# Side-chain changes in a helical minibinder against the ribonuclease VapC

The starting design is a 75-residue minibinder that lays two helices against the ribonuclease VapC from Bacillales. All structures and binding outcomes described here are computed, and none has been measured.

Target sequence: MSRGYLLDTNIAIAILTNESNVIDFIQQASRDKMPIYFSAITVSEVFAGLKHEEQLLAEKLFTSKRCIDVTSEIAKLAGTLRRNFKRKGRKLKTPDALIIETASVHELTLVSRDSDMKSVEQELDIPRLNIDAN

Starting design: QEEEEEEEEAEKILDFLERMFPIFRNLNRIVRRRRRRNGGGDDDELAKIAKFIKYLMILLVILALEVVENAIEQQ

This is the structural model for those sequences.
């Protein structure tokens, strides 16, 4: 059983832009008592594109309780994952590999909407949820 | 019994938040509709209201996250 959800960067942005399907997802996760987490990679990516009006809300969203640091263990696993994909003729970007291995190490379900993650999910041992499915 | 009461309190908070999201979503829809009807340029006040409703909805999301986190921390 998953210990919670790890939301990728596009989902974090969708929260800050008030997308209704993401709001509905979070309401359901709360009913299921599933905690929500973000990788430090996602925090960095969101802050790089953050608008002035989003600053205060982003600070409240990315408290330390919800943010998972990139450890050396996660970094090594992400590098190995990228090498394995390269051997198969596929490209996996470093931020994605770090987020995937964060979910793996912490036993979380990865939540995304990126079609690249859909193809990667079929070759991974971690559960993934596509928030736009249906 | 004390654990049961704490879980019931968390559920009541989540029920309240669940009721509030549709209300704010509908208010936001009404404000955006009126803003489009007025052309957008003369109604800086409607733009401020739409932004405030959006801000409140995001704060409600954050509160829902806090409720779950607090429940887990007490285990």
């Amino acid at each position: 059983m998953s210990r919670g959800y790890l939301l990728d960067t596009n989902i974090a942005i969708a929260i800050l832009t008030n997308e209704s399907n993401v709001i509905d997802f979070i309401q359901q996760a709360s009913r299921d008592k599933m905690p929500i987490y973000f990788s430090a990679i996602t925090v960095s990516e969101v802050f790089a594109g953050l608008k002035h009006e989003e600053q205060l809300l982003a600070e409240k969203l990315f408290t330390s309780k919800r943010c998972i640091d990139v450890t050396s263990e996660i970094a090594k696993l992400a590098g190995t994952l990228r090498r394995n994909f390269k051997r198969k003729g596929r490209k996996l970007k470093t931020p994605d590999a770090l987020i995937i291995e964060t979910a793996s190490v912490h036993e979380l379900t990865l939540v995304s909407r990126d079609s690249d993650m859909k193809s990667v999910e079929q070759e991974l041992d971690i559960p993934r949820l596509n928030i736009d499915a249906n | 019994q004390e654990e049961e009461e704490e879980e019931e309190e968390a559920e009541k908070i989540l029920d309240f938040l669940e009721r509030m999201f549709p209300i704010f979503r509908n208010l936001n829809r009404i404000v955006r509709r009126r803003r489009r009807r007025n052309g957008g340029g003369d109604d800086d006040e409607l733009a401020k209201i739409a932004k405030f409703i959006k801000y409140l909805m995001i704060l409600l999301v954050i509160l829902a996250l806090e409720v779950v986190e607090n429940a887990i921390e007490q285990q």

Helix 2 of the binder supplies most of the interface. Its Ile58, Val61, Ile62 and Leu65 cover a largely hydrophobic target surface that includes Leu16, Ile23, Ile26, Ile36, Leu57 and Leu61, while its Glu69 and Glu73 pair with target Arg66 and Lys65. On helix 1, Phe21 rests against target Ile23 and Gln27, and Glu18 and Arg25 form salt bridges with target Arg31 and Asp24. Each mutant is compared with its parent, the best design up to that point.

## 1. Positions 26, 64 and 69

Changing Asn26 to Arg, Ala64 to Met and Glu69 to Asp is predicted to be neutral for binding. Binder position 26 has no lasting contact in either form. Met64 reaches target Gln27, and the shorter Asp69 keeps the salt bridge to target Arg66 with less packing. Small gains and losses may cancel, and the parent is retained.

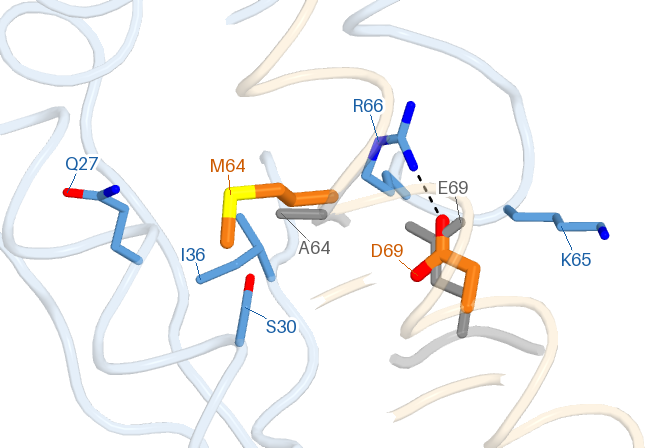
Glu69 to Asp and Ala64 to Met near target Gln27, Ser30 and Arg66, with old side chains in gray, new ones in orange and target residues in blue. Only one of the repeated predictions is pictured each time, with dashes for its possible hydrogen bonds; a bond that most other predictions lack is treated as absent in the text.

## 2. Positions 21, 55, 59 and 62

The binder bearing Phe21 to His, Tyr55 to Ile, Leu59 to Trp and Ile62 to Trp falls far below the parent in predicted binding. It cannot be placed reliably on the target. In the parent, the three helix 2 residues cover target Leu57, Lys60 and Leu61, where two tryptophans may be too bulky. No single change can be blamed, and none is kept.

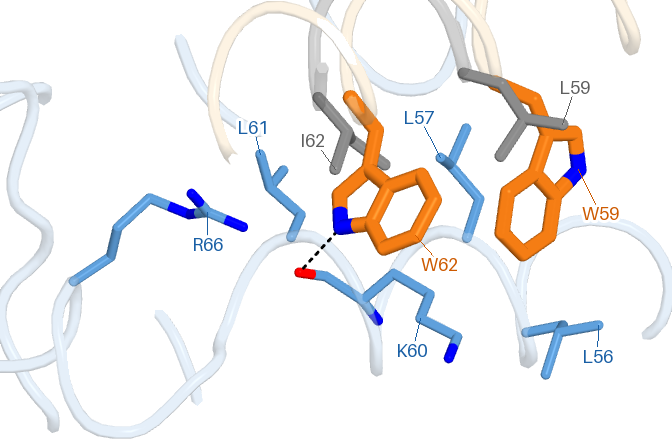
Ile62 to Trp and Leu59 to Trp beside target Leu57, Lys60 and Leu61.

## 3. Positions 18 and 57

With Glu18 to Ala and Met57 to Phe, predicted binding trails the parent's by a wide margin. The model finds no dependable binding mode. Alanine cannot form the salt bridge to target Arg31, and a rigid ring may fit against target Asn18 less easily than flexible methionine. The parent stands.

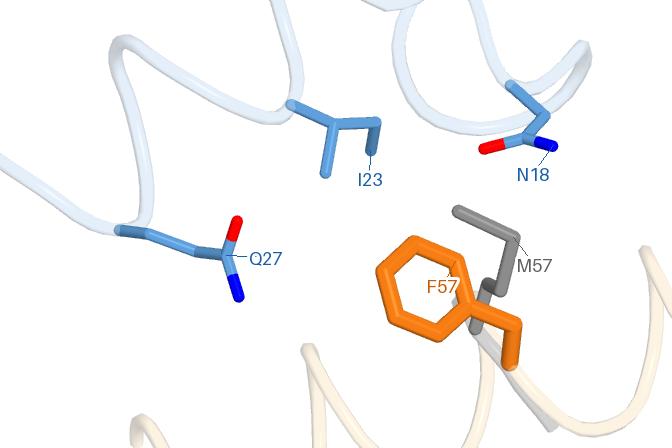
Met57 to Phe near target Asn18, Ile23 and Gln27.

## 4. Positions 55, 58 and 65

After Tyr55 to Gly, Ile58 to Val and Leu65 to Ser, the modelled interface is plausibly much less stable. Its geometry becomes uncertain, and the mutant is dropped. Glycine removes the ring that lay on target Leu57 and tends to weaken helices, while serine puts a small polar group where leucine met target Ile26 and Ile36. Either could outweigh the modest trimming at binder position 58.

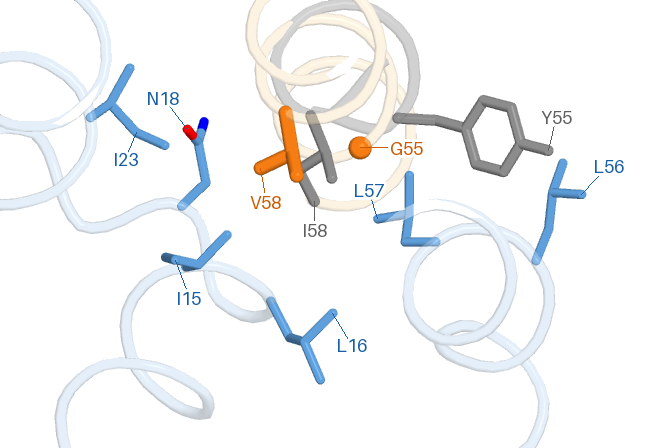
Ile58 to Val and Tyr55 to Gly near target Leu16, Asn18 and Leu57.

## 5. Positions 18, 58 and 65

For Glu18 to Phe, Ile58 to Val and Leu65 to Met, the computed verdict is favorable. Phe18 trades a salt bridge for packing across target Gln27, Ser30 and Arg31. Val58 touches target Ile15 in place of Leu16, and Met65 keeps leucine's partners while extending to target Leu61. Broader nonpolar coverage may explain the gain, and valine alone seems unlikely to have caused the loss in mutant 4. All three changes are carried forward.

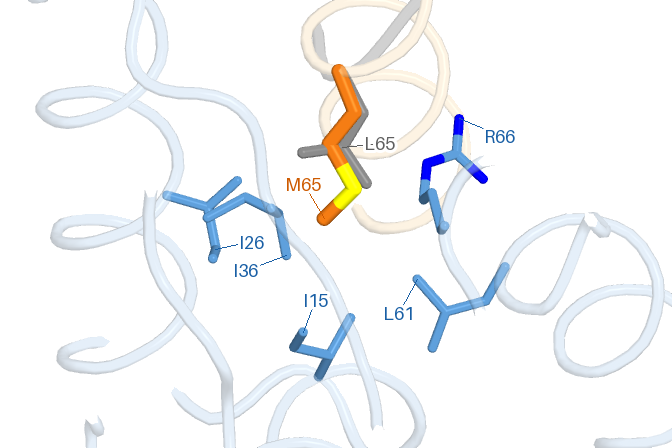
Leu65 to Met among target Ile26, Ile36, Leu61 and Arg66.

## 6. Positions 21, 58, 59 and 73

The mutant carrying Phe21 to Gln, Val58 to Glu, Leu59 to Pro and Glu73 to Thr is predicted to underperform the parent severely. No convincing complex emerges. Glu58 would bring a charge against target Ile15 and Leu57, proline probably distorts helix 2, and Gln21 removes the ring from target Ile23. The changes are discarded.

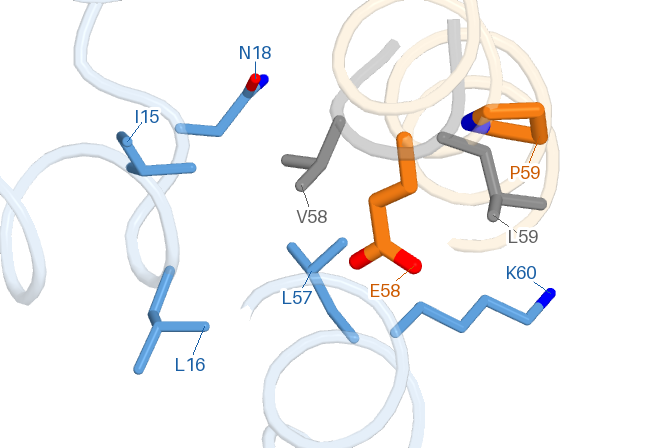
Val58 to Glu and Leu59 to Pro near target Ile15, Leu57 and Lys60.

## 7. Positions 25, 58 and 72

Binding by the variant with Arg25 to Glu, Val58 to Tyr and Ile72 to Arg is expected to lag far behind the parent's. Glu25 loses the salt bridge to target Asp24, while Arg72 still meets target Pro35. Tyr58 hydrogen bonds to the backbone of target Leu57, but binder Met57 and Ile62 lose touch with target Asn18 and Lys60. The large ring may displace its neighbors, and the parent stays.

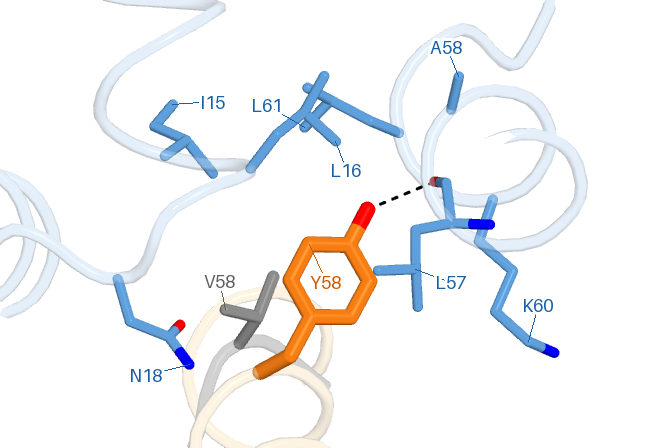
Val58 to Tyr beside target Ile15, Leu16 and Leu57.

## 8. Positions 64 and 72

Ala64 to Glu and Ile72 to Leu give a plausibly more stable interface in the model. Alanine only grazed target Ser30, whereas Glu64 lies along target Gln27 and hydrogen bonds to it. Binder Val61 now reaches that glutamine too, and Leu72 preserves the contact with target Pro35. The new hydrogen bond is an appealing explanation, but the changes are not tested separately. Both enter the parent.

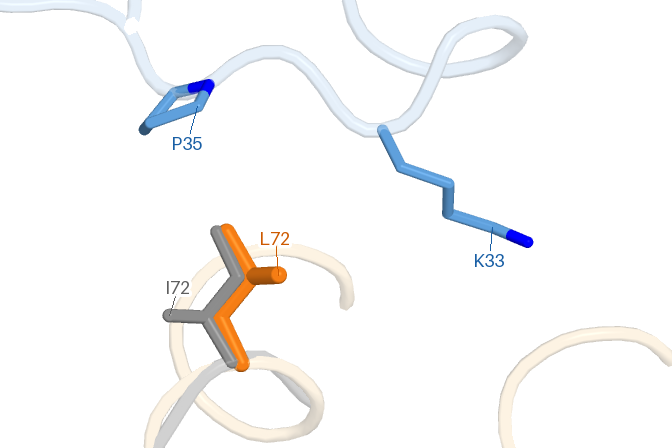
Ile72 to Leu next to target Lys33 and Pro35.

## 9. Positions 62 and 68

Ile62 to Tyr and Val68 to Lys are together predicted to be strongly unfavorable. The binder's placement is no longer trustworthy. As in mutant 2, a large ring may crowd the site at target Lys60 and Leu61, and Lys68 would also bring positive charge close to target Lys33. Neither change is kept.

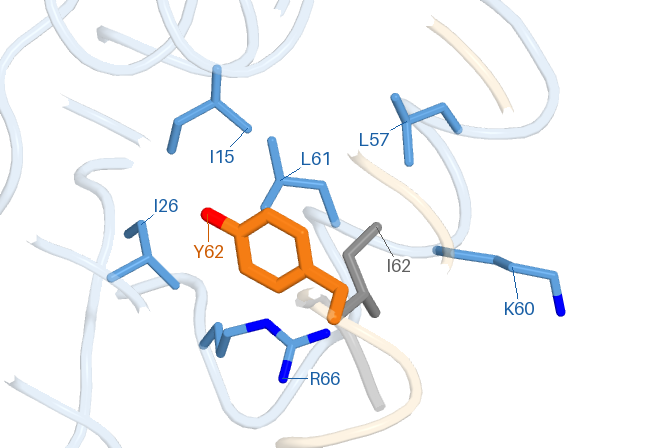
Ile62 to Tyr near target Leu57, Lys60 and Leu61.

## 10. Positions 11, 62 and 72

The binder bearing Glu11 to Asp, Ile62 to Met and Leu72 to Tyr performs like the parent in the prediction. Asp11 keeps a salt bridge to target Lys33, and Tyr72 shifts from target Pro35 to that lysine. Met62 adds target Leu57, while binder Met65 loses target Leu61. Position 62 thus appears to accept a flexible aliphatic chain, but the parent is unchanged.

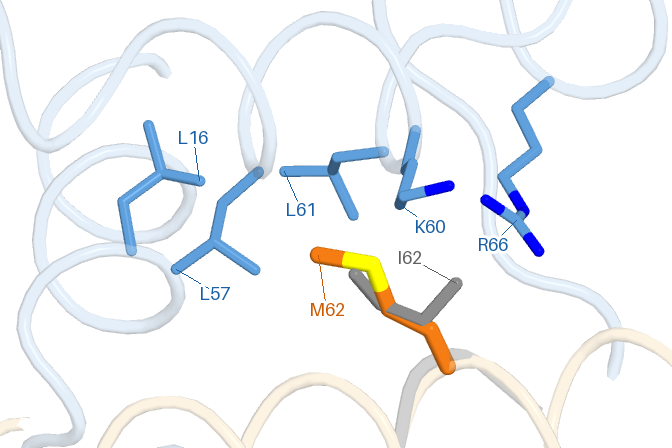
Ile62 to Met among target Leu57, Lys60 and Leu61.

## 11. Positions 21, 55, 69 and 71

With Phe21 to Tyr, Tyr55 to Phe, Glu69 to Asp and Ala71 to Tyr, predicted binding surpasses the parent's. Tyr21 retains the ring's packing and adds a hydrogen bond to target Asn18. Phe55 covers target Leu56 as well as Leu57, and Tyr71 reaches target Lys33 where alanine made no contact. Asp69 still pairs with target Arg66. These additions seem to outweigh the lost bridge from binder Arg25 to target Asp24, and all four changes are adopted.

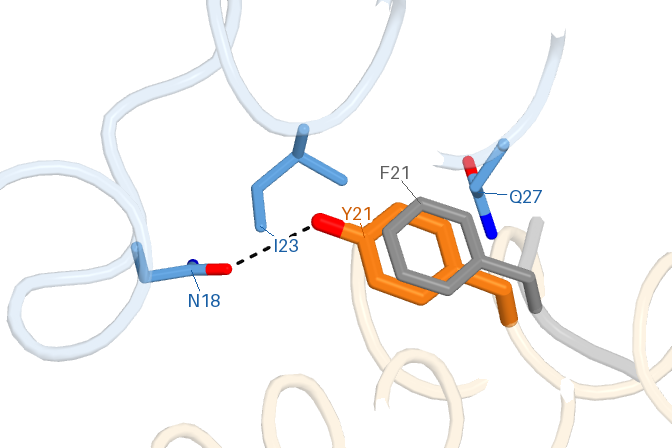
Phe21 to Tyr beside target Asn18, Ile23 and Gln27.

## 12. Positions 7, 55, 57 and 69

Following Glu7 to Asp, Phe55 to Tyr, Met57 to Val and Asp69 to Tyr, the computed interface is plausibly less stable. Asp7 no longer pairs with target Lys33, and Tyr69 gives up target Arg66 to lean on target Lys65, which loses its bridge to binder Glu73. Tyr55 lets go of target Leu56, although Val57 gains target Ile23. Poorer pairing with the target's basic residues may contribute, and the parent is kept.

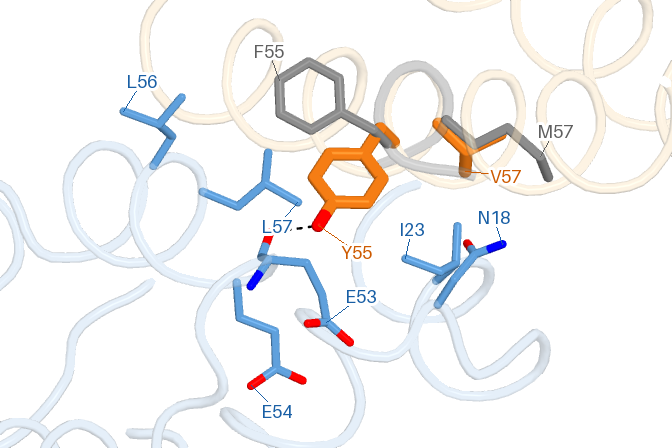
Phe55 to Tyr and Met57 to Val near target Asn18, Ile23, Leu56 and Leu57.

## 13. Positions 21, 61 and 71

The prediction for Tyr21 to Ile, Val61 to Trp and Tyr71 to Gln is sharply unfavorable. The model cannot settle on a bound arrangement. Ile21 lacks both the ring and the hydroxyl, and Gln71 removes the ring from target Lys33. Tryptophan may also overfill the space valine occupies against target Ile23, Ile26 and Gln27. The mutant is set aside.

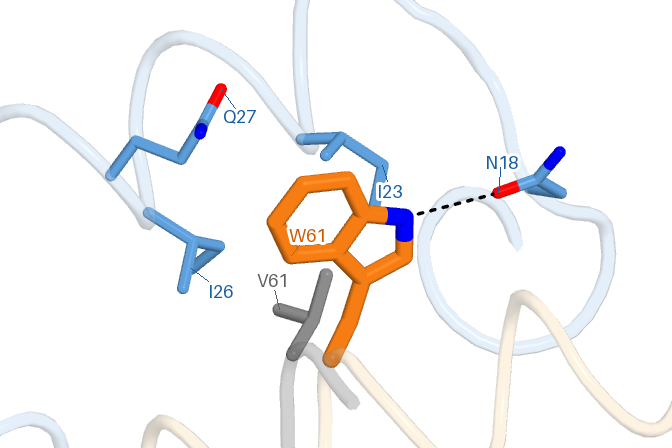
Val61 to Trp facing target Ile23, Ile26 and Gln27.

## 14. Positions 11, 25, 65 and 72

The binder with Glu11 to Asp, Arg25 to Ala, Met65 to Phe and Leu72 to Phe is predicted to underperform the parent. Asp11 keeps its salt bridge, Ala25 forfeits only a marginal contact, and Phe72 spans target Lys33 and Pro35. Phe65, however, loses target Arg66, and binder Val61 parts from target Ile26. A rigid ring may suit this hydrophobic site less well than methionine, and the parent remains.

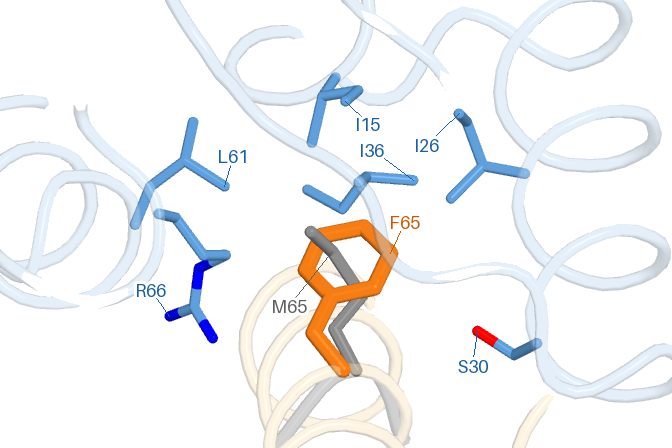
Met65 to Phe among target Ile26, Ile36, Leu61 and Arg66.

## 15. Positions 18 and 69

With Phe18 to Gln and Asp69 to Ser, modelled binding resembles the parent's. Gln18 replaces some packing with hydrogen bonds to target Arg31 and the backbone of target Gln27. Ser69 only brushes target Arg66, but binder Glu66 gains a salt bridge to target Lys65. The new polar contacts may offset the losses, and neither change is adopted.

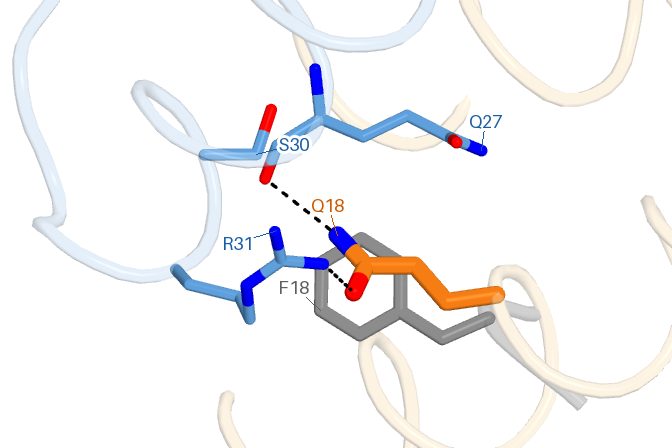
Phe18 to Gln beside target Gln27, Ser30 and Arg31.

## 16. Positions 18, 21, 61 and 64

Phe18 to Leu, Tyr21 to Phe, Val61 to Phe and Glu64 to Gln leave a predicted interface that is plausibly far less stable. Leu18 loses target Ser30 and Arg31, and Phe21 cannot hydrogen bond to target Asn18. Gln64 keeps the hydrogen bond to target Gln27 with less packing. Phe61 adds target Ile15, though its bulk may strain the fit. The contacts do not fully explain so large a drop, and the parent is retained.

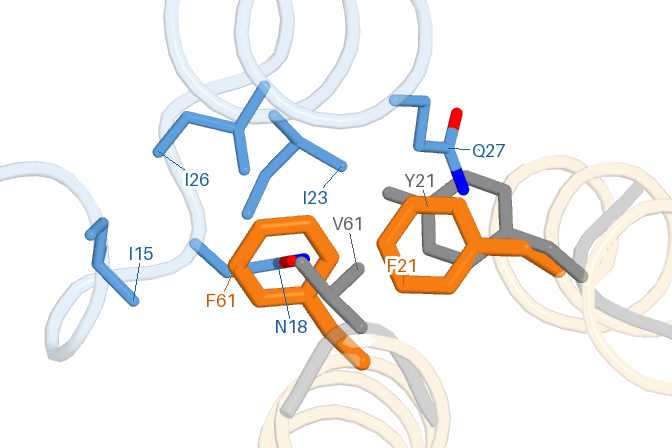
Val61 to Phe and Tyr21 to Phe near target Ile15, Asn18, Ile23, Ile26 and Gln27.

## The final design and the target's preferences

Mutant 11, which also carries the changes from mutants 5 and 8, is the best design overall. It is predicted to bind far better than the starting design, and its interface is modelled with confidence.

Final design: QEEEEEEEEAEKILDFLFRMYPIFRNLNRIVRRRRRRNGGGDDDELAKIAKFIKFLMVLLVILEMEVVDNYLEQQ

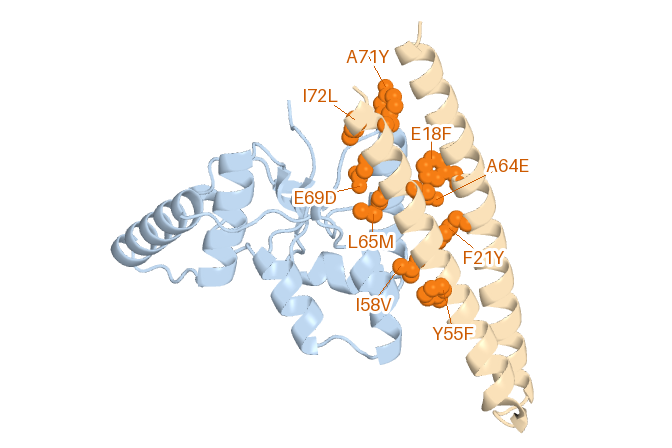
The final complex, with the target in pale blue, the binder in pale orange and the side chains that differ from the start as orange spheres.

Because changes always come in groups, the preferences at single positions are inferences. The predictions favor an aliphatic center on helix 2, with valine or isoleucine at binder position 58, valine at 61, isoleucine or methionine at 62 and methionine at 65. Together these cover target Ile15, Ile23, Ile26, Ile36, Leu57 and Leu61.

Rings are favored around that center: binder Phe18 across target Gln27 to Arg31, Tyr21 by target Asn18 and Ile23, Phe55 on target Leu56 and Leu57, and Tyr71 on target Lys33. Glutamine appears to be a workable alternative at position 18. The best design also pairs Glu64 with target Gln27, sets Leu72 on target Pro35, and offers acids at 7, 11, 66, 69 and 73 to target Lys33, Lys65 and Arg66, although the acid at 69 seems dispensable.

The predictions argue against aromatic residues at binder positions 58, 61, 62 and 65, since every mutant carrying one falls behind its parent. They also discourage charged or small polar residues in that center, glycine or proline within helix 2, and loss of the six-membered ring at position 21.